# Minibinder variants against an HTH AsnC-type protein

An exposed β-strand poses a double chemical problem: its backbone needs hydrogen-bond partners, while the greasy and charged side chains around it need matching neighbours. The target, an HTH AsnC-type domain-containing protein from Alphaproteobacteria, presents such a strand to a 65-residue minibinder. All structures and binding outcomes here are computed, not measured.

Target: MCRKSSFGSGFAPDMSKLDAFDLQLLNLLQADSLATAEELARDVPLSASAVTRRVRRLRGEGFIAADVALLAPKLTERRLRALVRVQVHEHAEARGIAALRAALTAEDAVQMVLDVAGADDLAVLICARDMADYNALAERLFQNDPAVRRYETSFIKRVHKQSTMVPLTIGDVE

Starting binder: GKSAYEIAAEGLAAMMAADDADNVVAVRTFVTLEPKTDENGPYVRQIITVHIDGDVIVETIDVPQ

Here is the predicted structure of the unmutated complex.
Amino acid sequence: MCRKSSFGSGFAPDMSKLDAFDLQLLNLLQADSLATAEELARDVPLSASAVTRRVRRLRGEGFIAADVALLAPKLTERRLRALVRVQVHEHAEARGIAALRAALTAEDAVQMVLDVAGADDLAVLICARDMADYNALAERLFQNDPAVRRYETSFIKRVHKQSTMVPLTIGDVE
Amino acid sequence: GKSAYEIAAEGLAAMMAADDADNVVAVRTFVTLEPKTDENGPYVRQIITVHIDGDVIVETIDVPQ
């Protein structure tokens, strides 16, 4: 069952319980989370029943945060994507900055909110319907937020690659 | 005349219409928000900078609070 959830909430899984087979399964599931135990067992030297048990454990222990559909590009190709770099005022209070992050995180059009090092404080990825929608979002999220000193928008012309994949190796759990 | 926001929208439309161009033109916008106070009360000064095709357009808008 796929359920919508906030990343990073609540439970922290115990990394020391993962073995090389678990990592192989996680790598395969990152590419296709609907793969059956039989399909996975073709690529990992475990029986289908052992794969089923391990995947159930991996999901139950929180190693798989969510299952989501990746839409065909034709459905989303007309969207206007923007990479926004945000600077907050030098005297912005920590509570005000936290409120900005929370507002950005709650916005469905916002696909990424990153704390960054350097001249900017945040990097934000926005997927708007069009320029008018982007302008309304920017007004609400940045122009009307008293913590925001400056923001820079780079509109994305083409997306050549966008991946959530993180290939795991035994080094990641040792 | 057109606002800086409208000029950015037109530049973006031209950039998105380019299929296969060796001429990569980026549309970049910068907005600085400066809280100010004068004899009429508080306002925010928006300084909007738009970069299109090597040209730079700057507009300042004072928005009363």

The binder's first strand pairs with target R149, Y151 and T153, while its first helix covers target L80, M131 and F155. Each variant is compared with the parent, the best design so far. Residues belong to the binder unless marked as the target's.

1. T29, in the first strand, pairs its backbone with target T153. Does T29→K push predicted affinity up or down? Result: Down, and the parent stays. No reliable binding arrangement emerges. A long, charged side chain may be hard to accommodate near target F155.

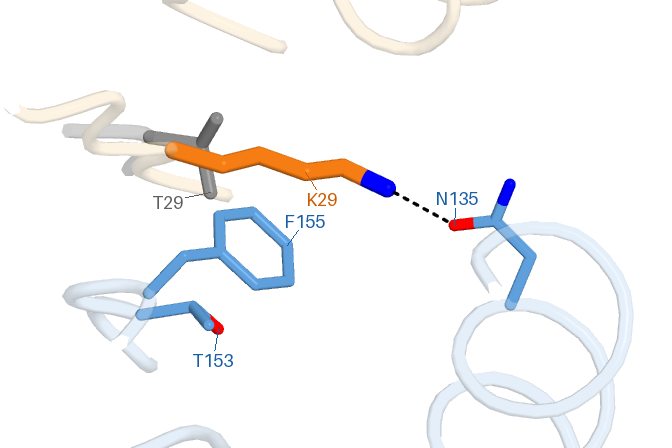
T29→K beside target N135, T153 and F155, with the old side chain gray, the new one orange and target residues blue. The close-ups each come from a single predicted structure, whose polar contacts are dashed; only those that persist from model to model count as bonds in the text.

2. Loop residue D19 grazes target R158, first-strand V27 grazes target T153 through F155, and second-strand Q46 hydrogen-bonds to target Q143. Does D19→Y/V27→S/Q46→L improve predicted binding? Result: No, a regression. The binder cannot be placed with confidence. Leucine cannot make glutamine's hydrogen bond, which may contribute.

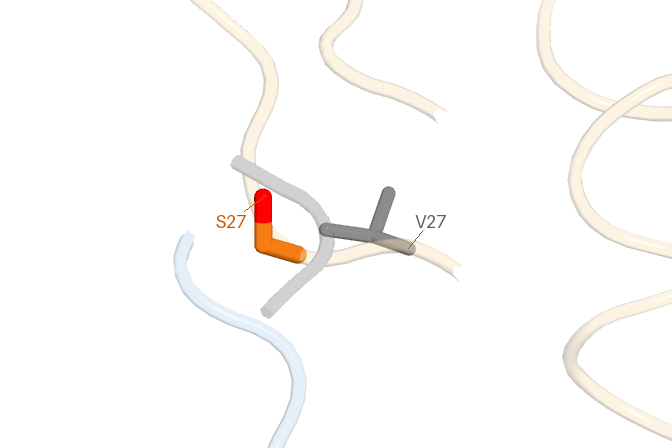
V27→S, with no target residue near enough to draw.

3. L12, in the helix, rests against target L80, M131 and F155. Weaker or stronger in prediction: the binder with L12→V? Result: Far stronger, and this becomes the parent. Valine keeps the same partners, while M15 reaches target I156, M16 meets target L80, and V27 pairs its backbone with target F155. The smaller side chain probably lets the helix and strand settle against the target.

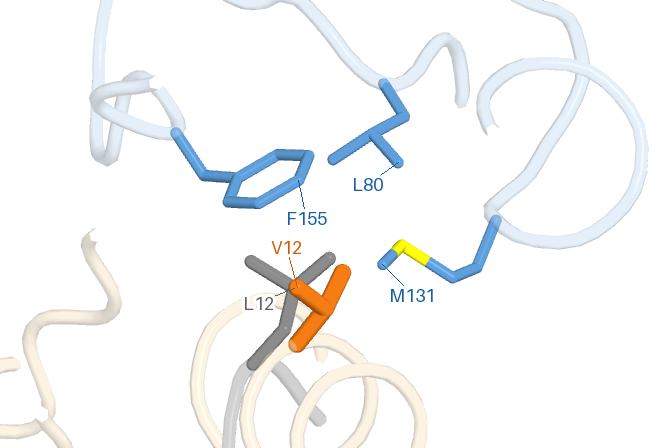
L12→V among target L80, M131 and F155.

4. Helix residue M15 touches target F155, I156 and K157, and loop residue N23 has a backbone hydrogen bond to that lysine. First-strand L33 lies against target Q143, V148 and Y151 and pairs with target R149. What is the expected outcome of M15→L/N23→W/L33→V? Result: Probably greatly diminished binding. No dependable pose is found. Shorter side chains at 15 and 33 may loosen both ends of the interface.

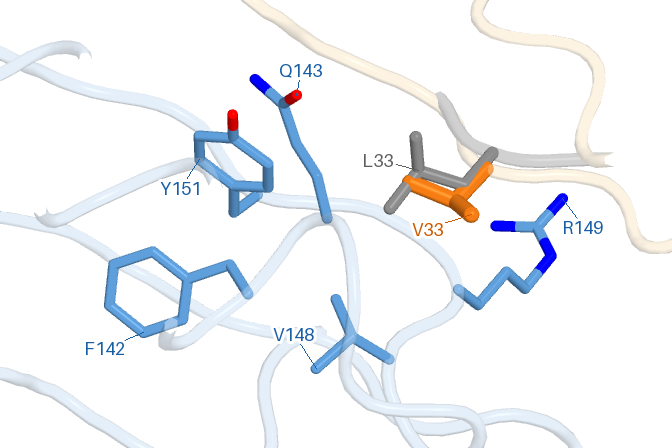
L33→V near target Q143, V148 and Y151.

5. T29 pairs with target T153, while nearby T32 brushes target R149 and R150. Does T29→N/T32→Q move predicted affinity up or down? Result: Down. N29 adds a hydrogen bond to target T153, and Q32 leans on target R150. These contacts do not explain the decline.

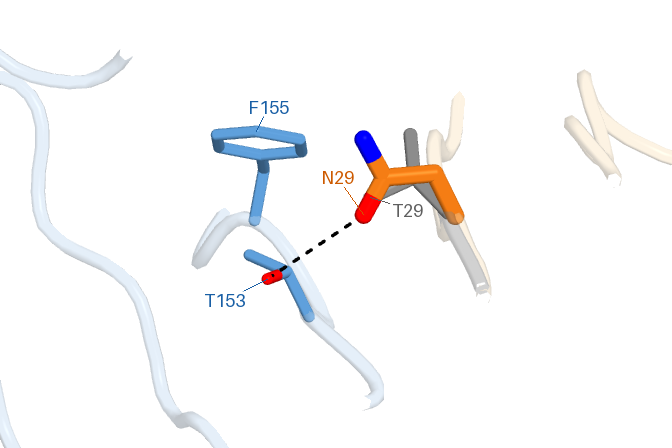
T29→N beside target T153 and F155.

6. Loop residue A26 skims target K157, first-strand V31 pairs with and touches target Y151, and Q46 hydrogen-bonds to target Q143. Is A26→W/V31→Y/Q46→T a predicted improvement? Result: No, a regression. W26 meets target K157 and Y31 reaches target Q143, but positions 5 and 46 lose their hydrogen bonds to that glutamine. Added packing apparently fails to repay the polar losses.

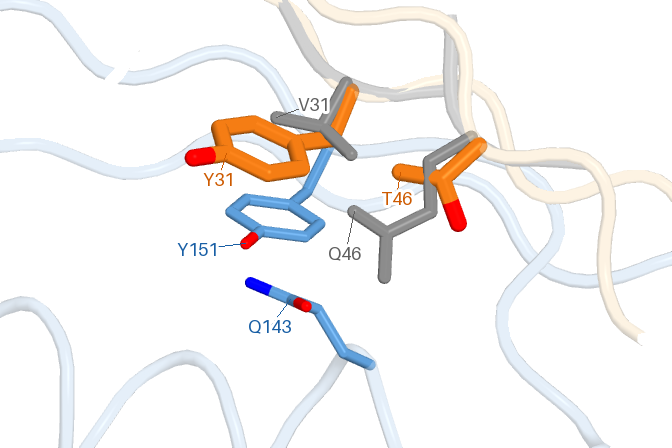
V31→Y/Q46→T with target Q143 and Y151.

7. M15 covers target F155, I156 and K157, while loop residues D20 and V24 graze target R158 and K157, respectively. Is modelled binding weaker or stronger with M15→Q/D20→Q/V24→E? Result: Weaker. E24 forms a salt bridge with target K157, and Q20 has no lasting contact. Q15 hydrogen-bonds to the backbone of target F155 but leaves target I156. Polar contacts compete with water and may not replace methionine's hydrophobic packing.

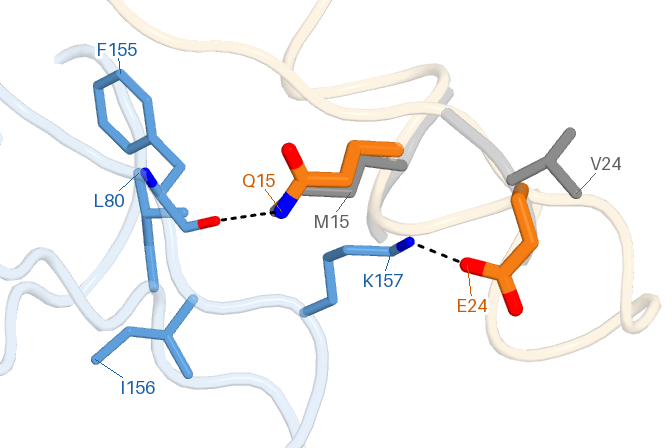
M15→Q/V24→E near target L80, F155, I156 and K157.

8. Helix residue A9 touches target M131, and L33 sits against target Q143, V148 and Y151. What is expected of A9→Q/L33→F? Result: Probably diminished binding. Both positions keep their partners, but Y5 and Q46 lose their hydrogen bonds to target Q143. Extra bulk may disturb that polar cluster.

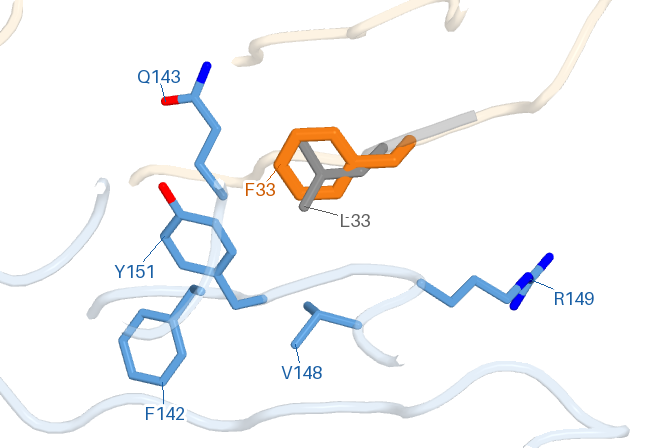
L33→F near target Q143, V148 and Y151.

9. Loop residue V25 brushes target K157, and first-strand F30 lies on target E152. Does V25→P/F30→I push predicted affinity up or down? Result: Up, and both mutations carry forward. I30 touches target R150 and E152, M16 reaches target R78, and R28 shifts its packing from target S154 to E152. P25 still makes little contact. Proline may steady the loop, and β-branched isoleucine suits a strand, but their contributions cannot be separated.

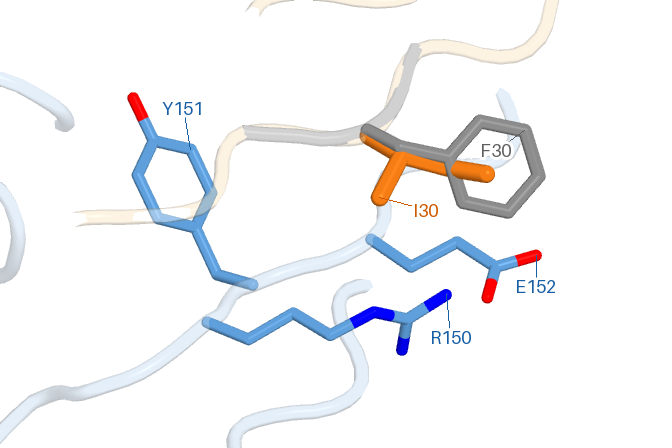
F30→I beside target R150, Y151 and E152.

10. V24 now rests on target K157, V31 on target Y151, and L33 on target Q143, V148 and Y151. Does V24→G/V31→F/L33→W improve computed binding? Result: No, a regression. G24 and A21 gain backbone hydrogen bonds to target K157, and F31 reaches target Q143. However, W33 keeps only its backbone pairing, P35 leaves target H89, and Q46 loses its bond to target Q143. The rings may be too large here.

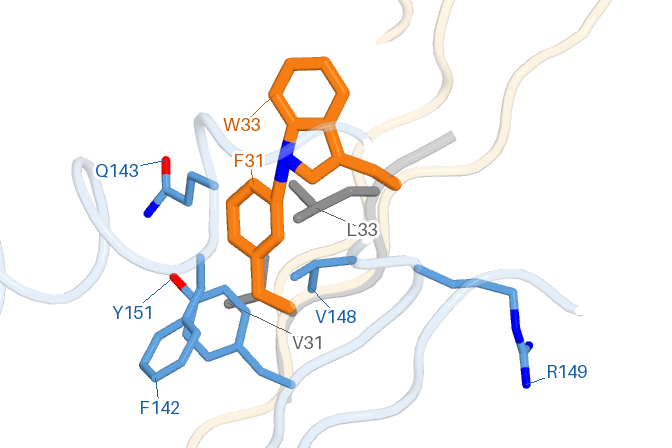
V31→F/L33→W near target Q143, V148 and Y151.

11. First-strand R28 forms a salt bridge with target E152, and L33 contacts target Q143, V148 and Y151. Weaker or stronger in prediction: R28→L/L33→H? Result: Weaker. L28 touches target E152 and S154 without a charge pair. H33 hydrogen-bonds to the backbone of target V148 but no longer packs against it or target Y151. Either loss could be responsible.

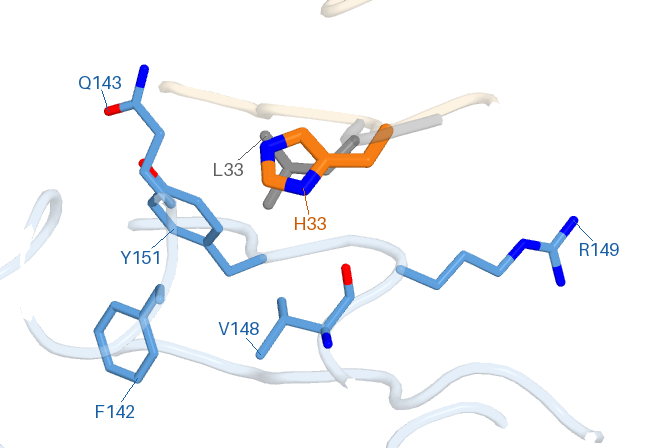
L33→H near target Q143, V148 and Y151.

12. D20 and R28 form salt bridges with target R158 and E152, respectively, and Q46 hydrogen-bonds to target Q143. What is the expected outcome of D20→K/R28→L/Q46→G? Result: Probably diminished binding. These polar links vanish, and L33 leaves target V148. Lost charge complementarity is a likely contributor, especially with lysine placed near an arginine.

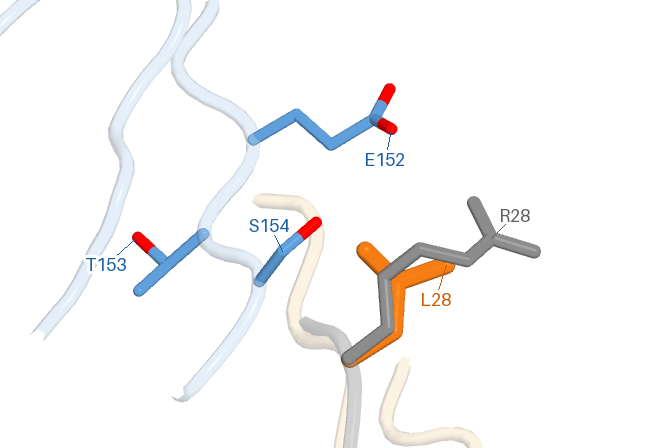
R28→L beside target E152, T153 and S154.

13. Helix residue Y5 hydrogen-bonds to target Q143, and R28 pairs its charge with target E152. Does Y5→Q/R28→P send predicted affinity up or down? Result: Far down. Both interactions disappear, with Q5 touching target N135 and P28 only grazing target T153. V27 also loses its pairing and packing with target F155. Proline, with its constrained backbone and missing amide hydrogen, probably distorts the strand.

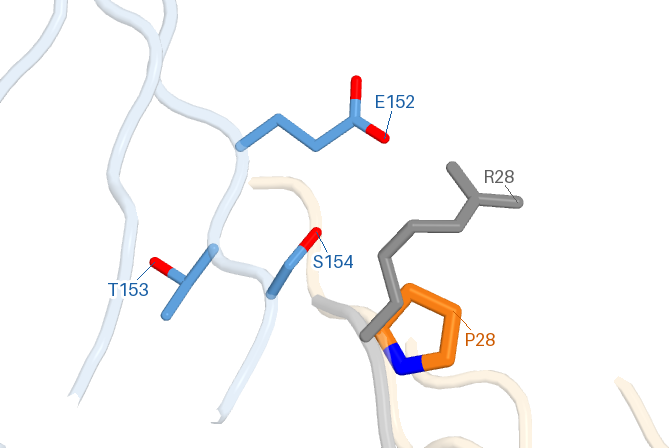
R28→P beside target E152, T153 and S154.

14. In the helix, A8 skims target M131 and M16 touches target R78 and L80, while V31 lies on target Y151. Is A8→K/M16→A/V31→A a predicted improvement? Result: No, a large regression. K8 meets target M131 and F155 and hydrogen-bonds to target N135, and A31 keeps its partner. But A16 loses contact, M15 leaves target I156, and Y5 loses its bond to target Q143. Reduced hydrophobic packing plausibly outweighs the gains.

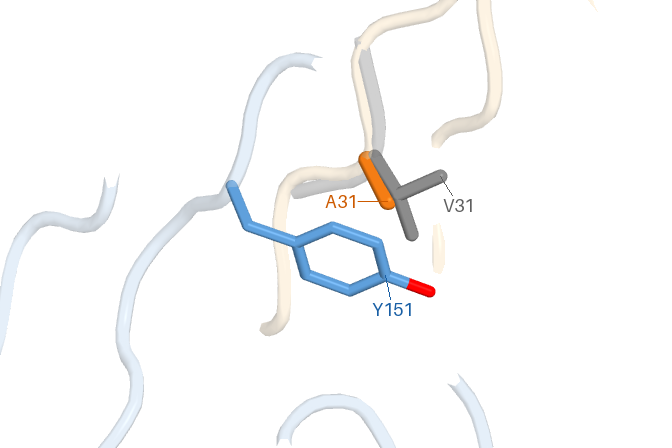
V31→A beside target Y151.

15. V24 touches target K157, while loop residue G54 and third-strand I57 have no lasting target contact. Is modelled binding weaker or stronger with V24→A/G54→D/I57→Y? Result: Stronger, and this becomes the parent. A24 and A21 gain backbone hydrogen bonds to target K157, while D54 and Y57 stay off the interface. Alanine may let the loop fit more closely, though the other mutations could act through the fold.

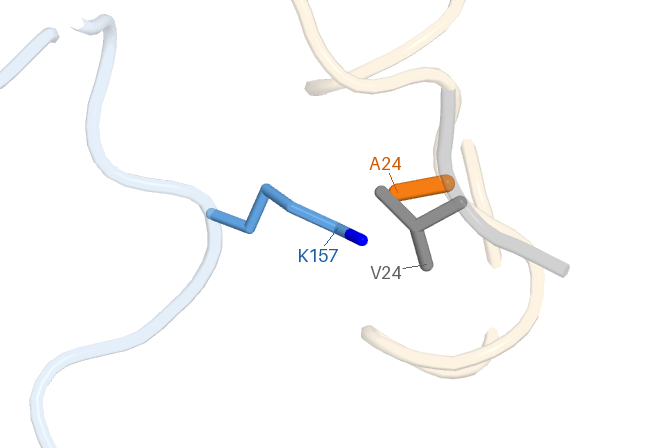
V24→A beside target K157.

16. Y5 hydrogen-bonds to target Q143, T29 pairs with target T153, and L33 touches target Q143, V148 and Y151. What is expected of Y5→L/T29→H/L33→M? Result: Probably unchanged binding, so the parent stays. M33 keeps leucine's partners, and H29 hydrogen-bonds to target Y134 and touches target F155. L5 trades the hydrogen bond for contact with target N135, and M16 leaves target L80. Gains and losses may cancel.

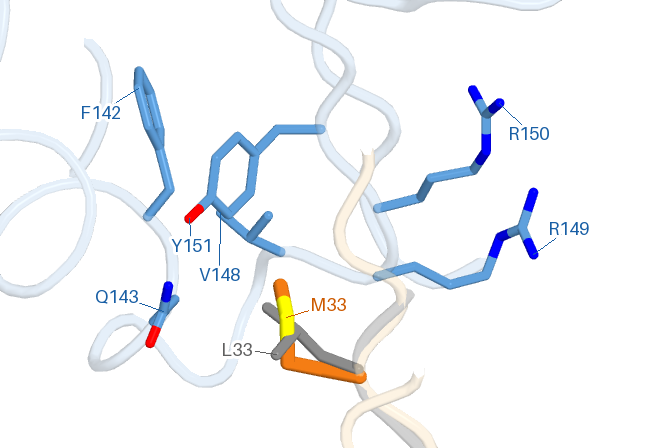
L33→M near target Q143, V148 and Y151.

The best design is variant 15, which carries L12→V/V24→A/V25→P/F30→I/G54→D/I57→Y and is predicted to bind far better than the start.

Final binder: GKSAYEIAAEGVAAMMAADDADNAPAVRTIVTLEPKTDENGPYVRQIITVHIDDDVYVETIDVPQ

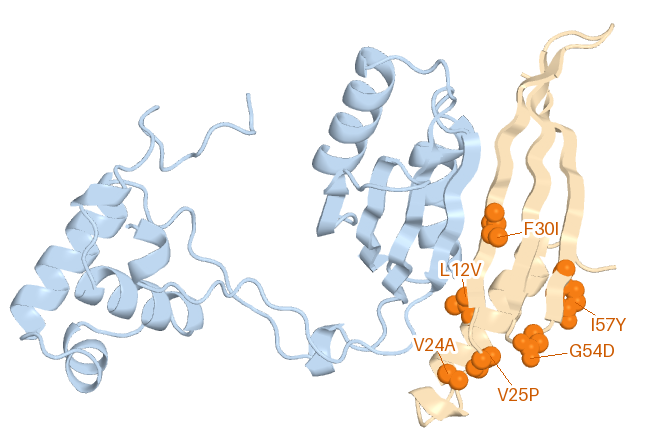
The final complex, with the target pale blue, the binder pale orange and side chains that differ from the start as orange spheres.

The predictions favor an unbroken strand whose positions 27, 29, 31 and 33 pair with target F155, T153, Y151 and R149. Its preferred hydrophobic side chains are moderate in size: I30, V31 and L33. On the helix, compact V12 is the only gain tied to a single mutation, and it works alongside the longer M15 and M16 to cover the patch around target L80 and F155.

Around this core, the favored design matches D20 and R28 to target R158 and E152, offers Y5 and Q46 as hydrogen-bond partners for target Q143, and keeps position 24 small beside target K157. The predictions argue against lysine at 29 and, less directly because the mutations come in groups, against proline at 28, aromatic rings at 31 or 33, alanine at 16 or 31, and removal of the salt bridges.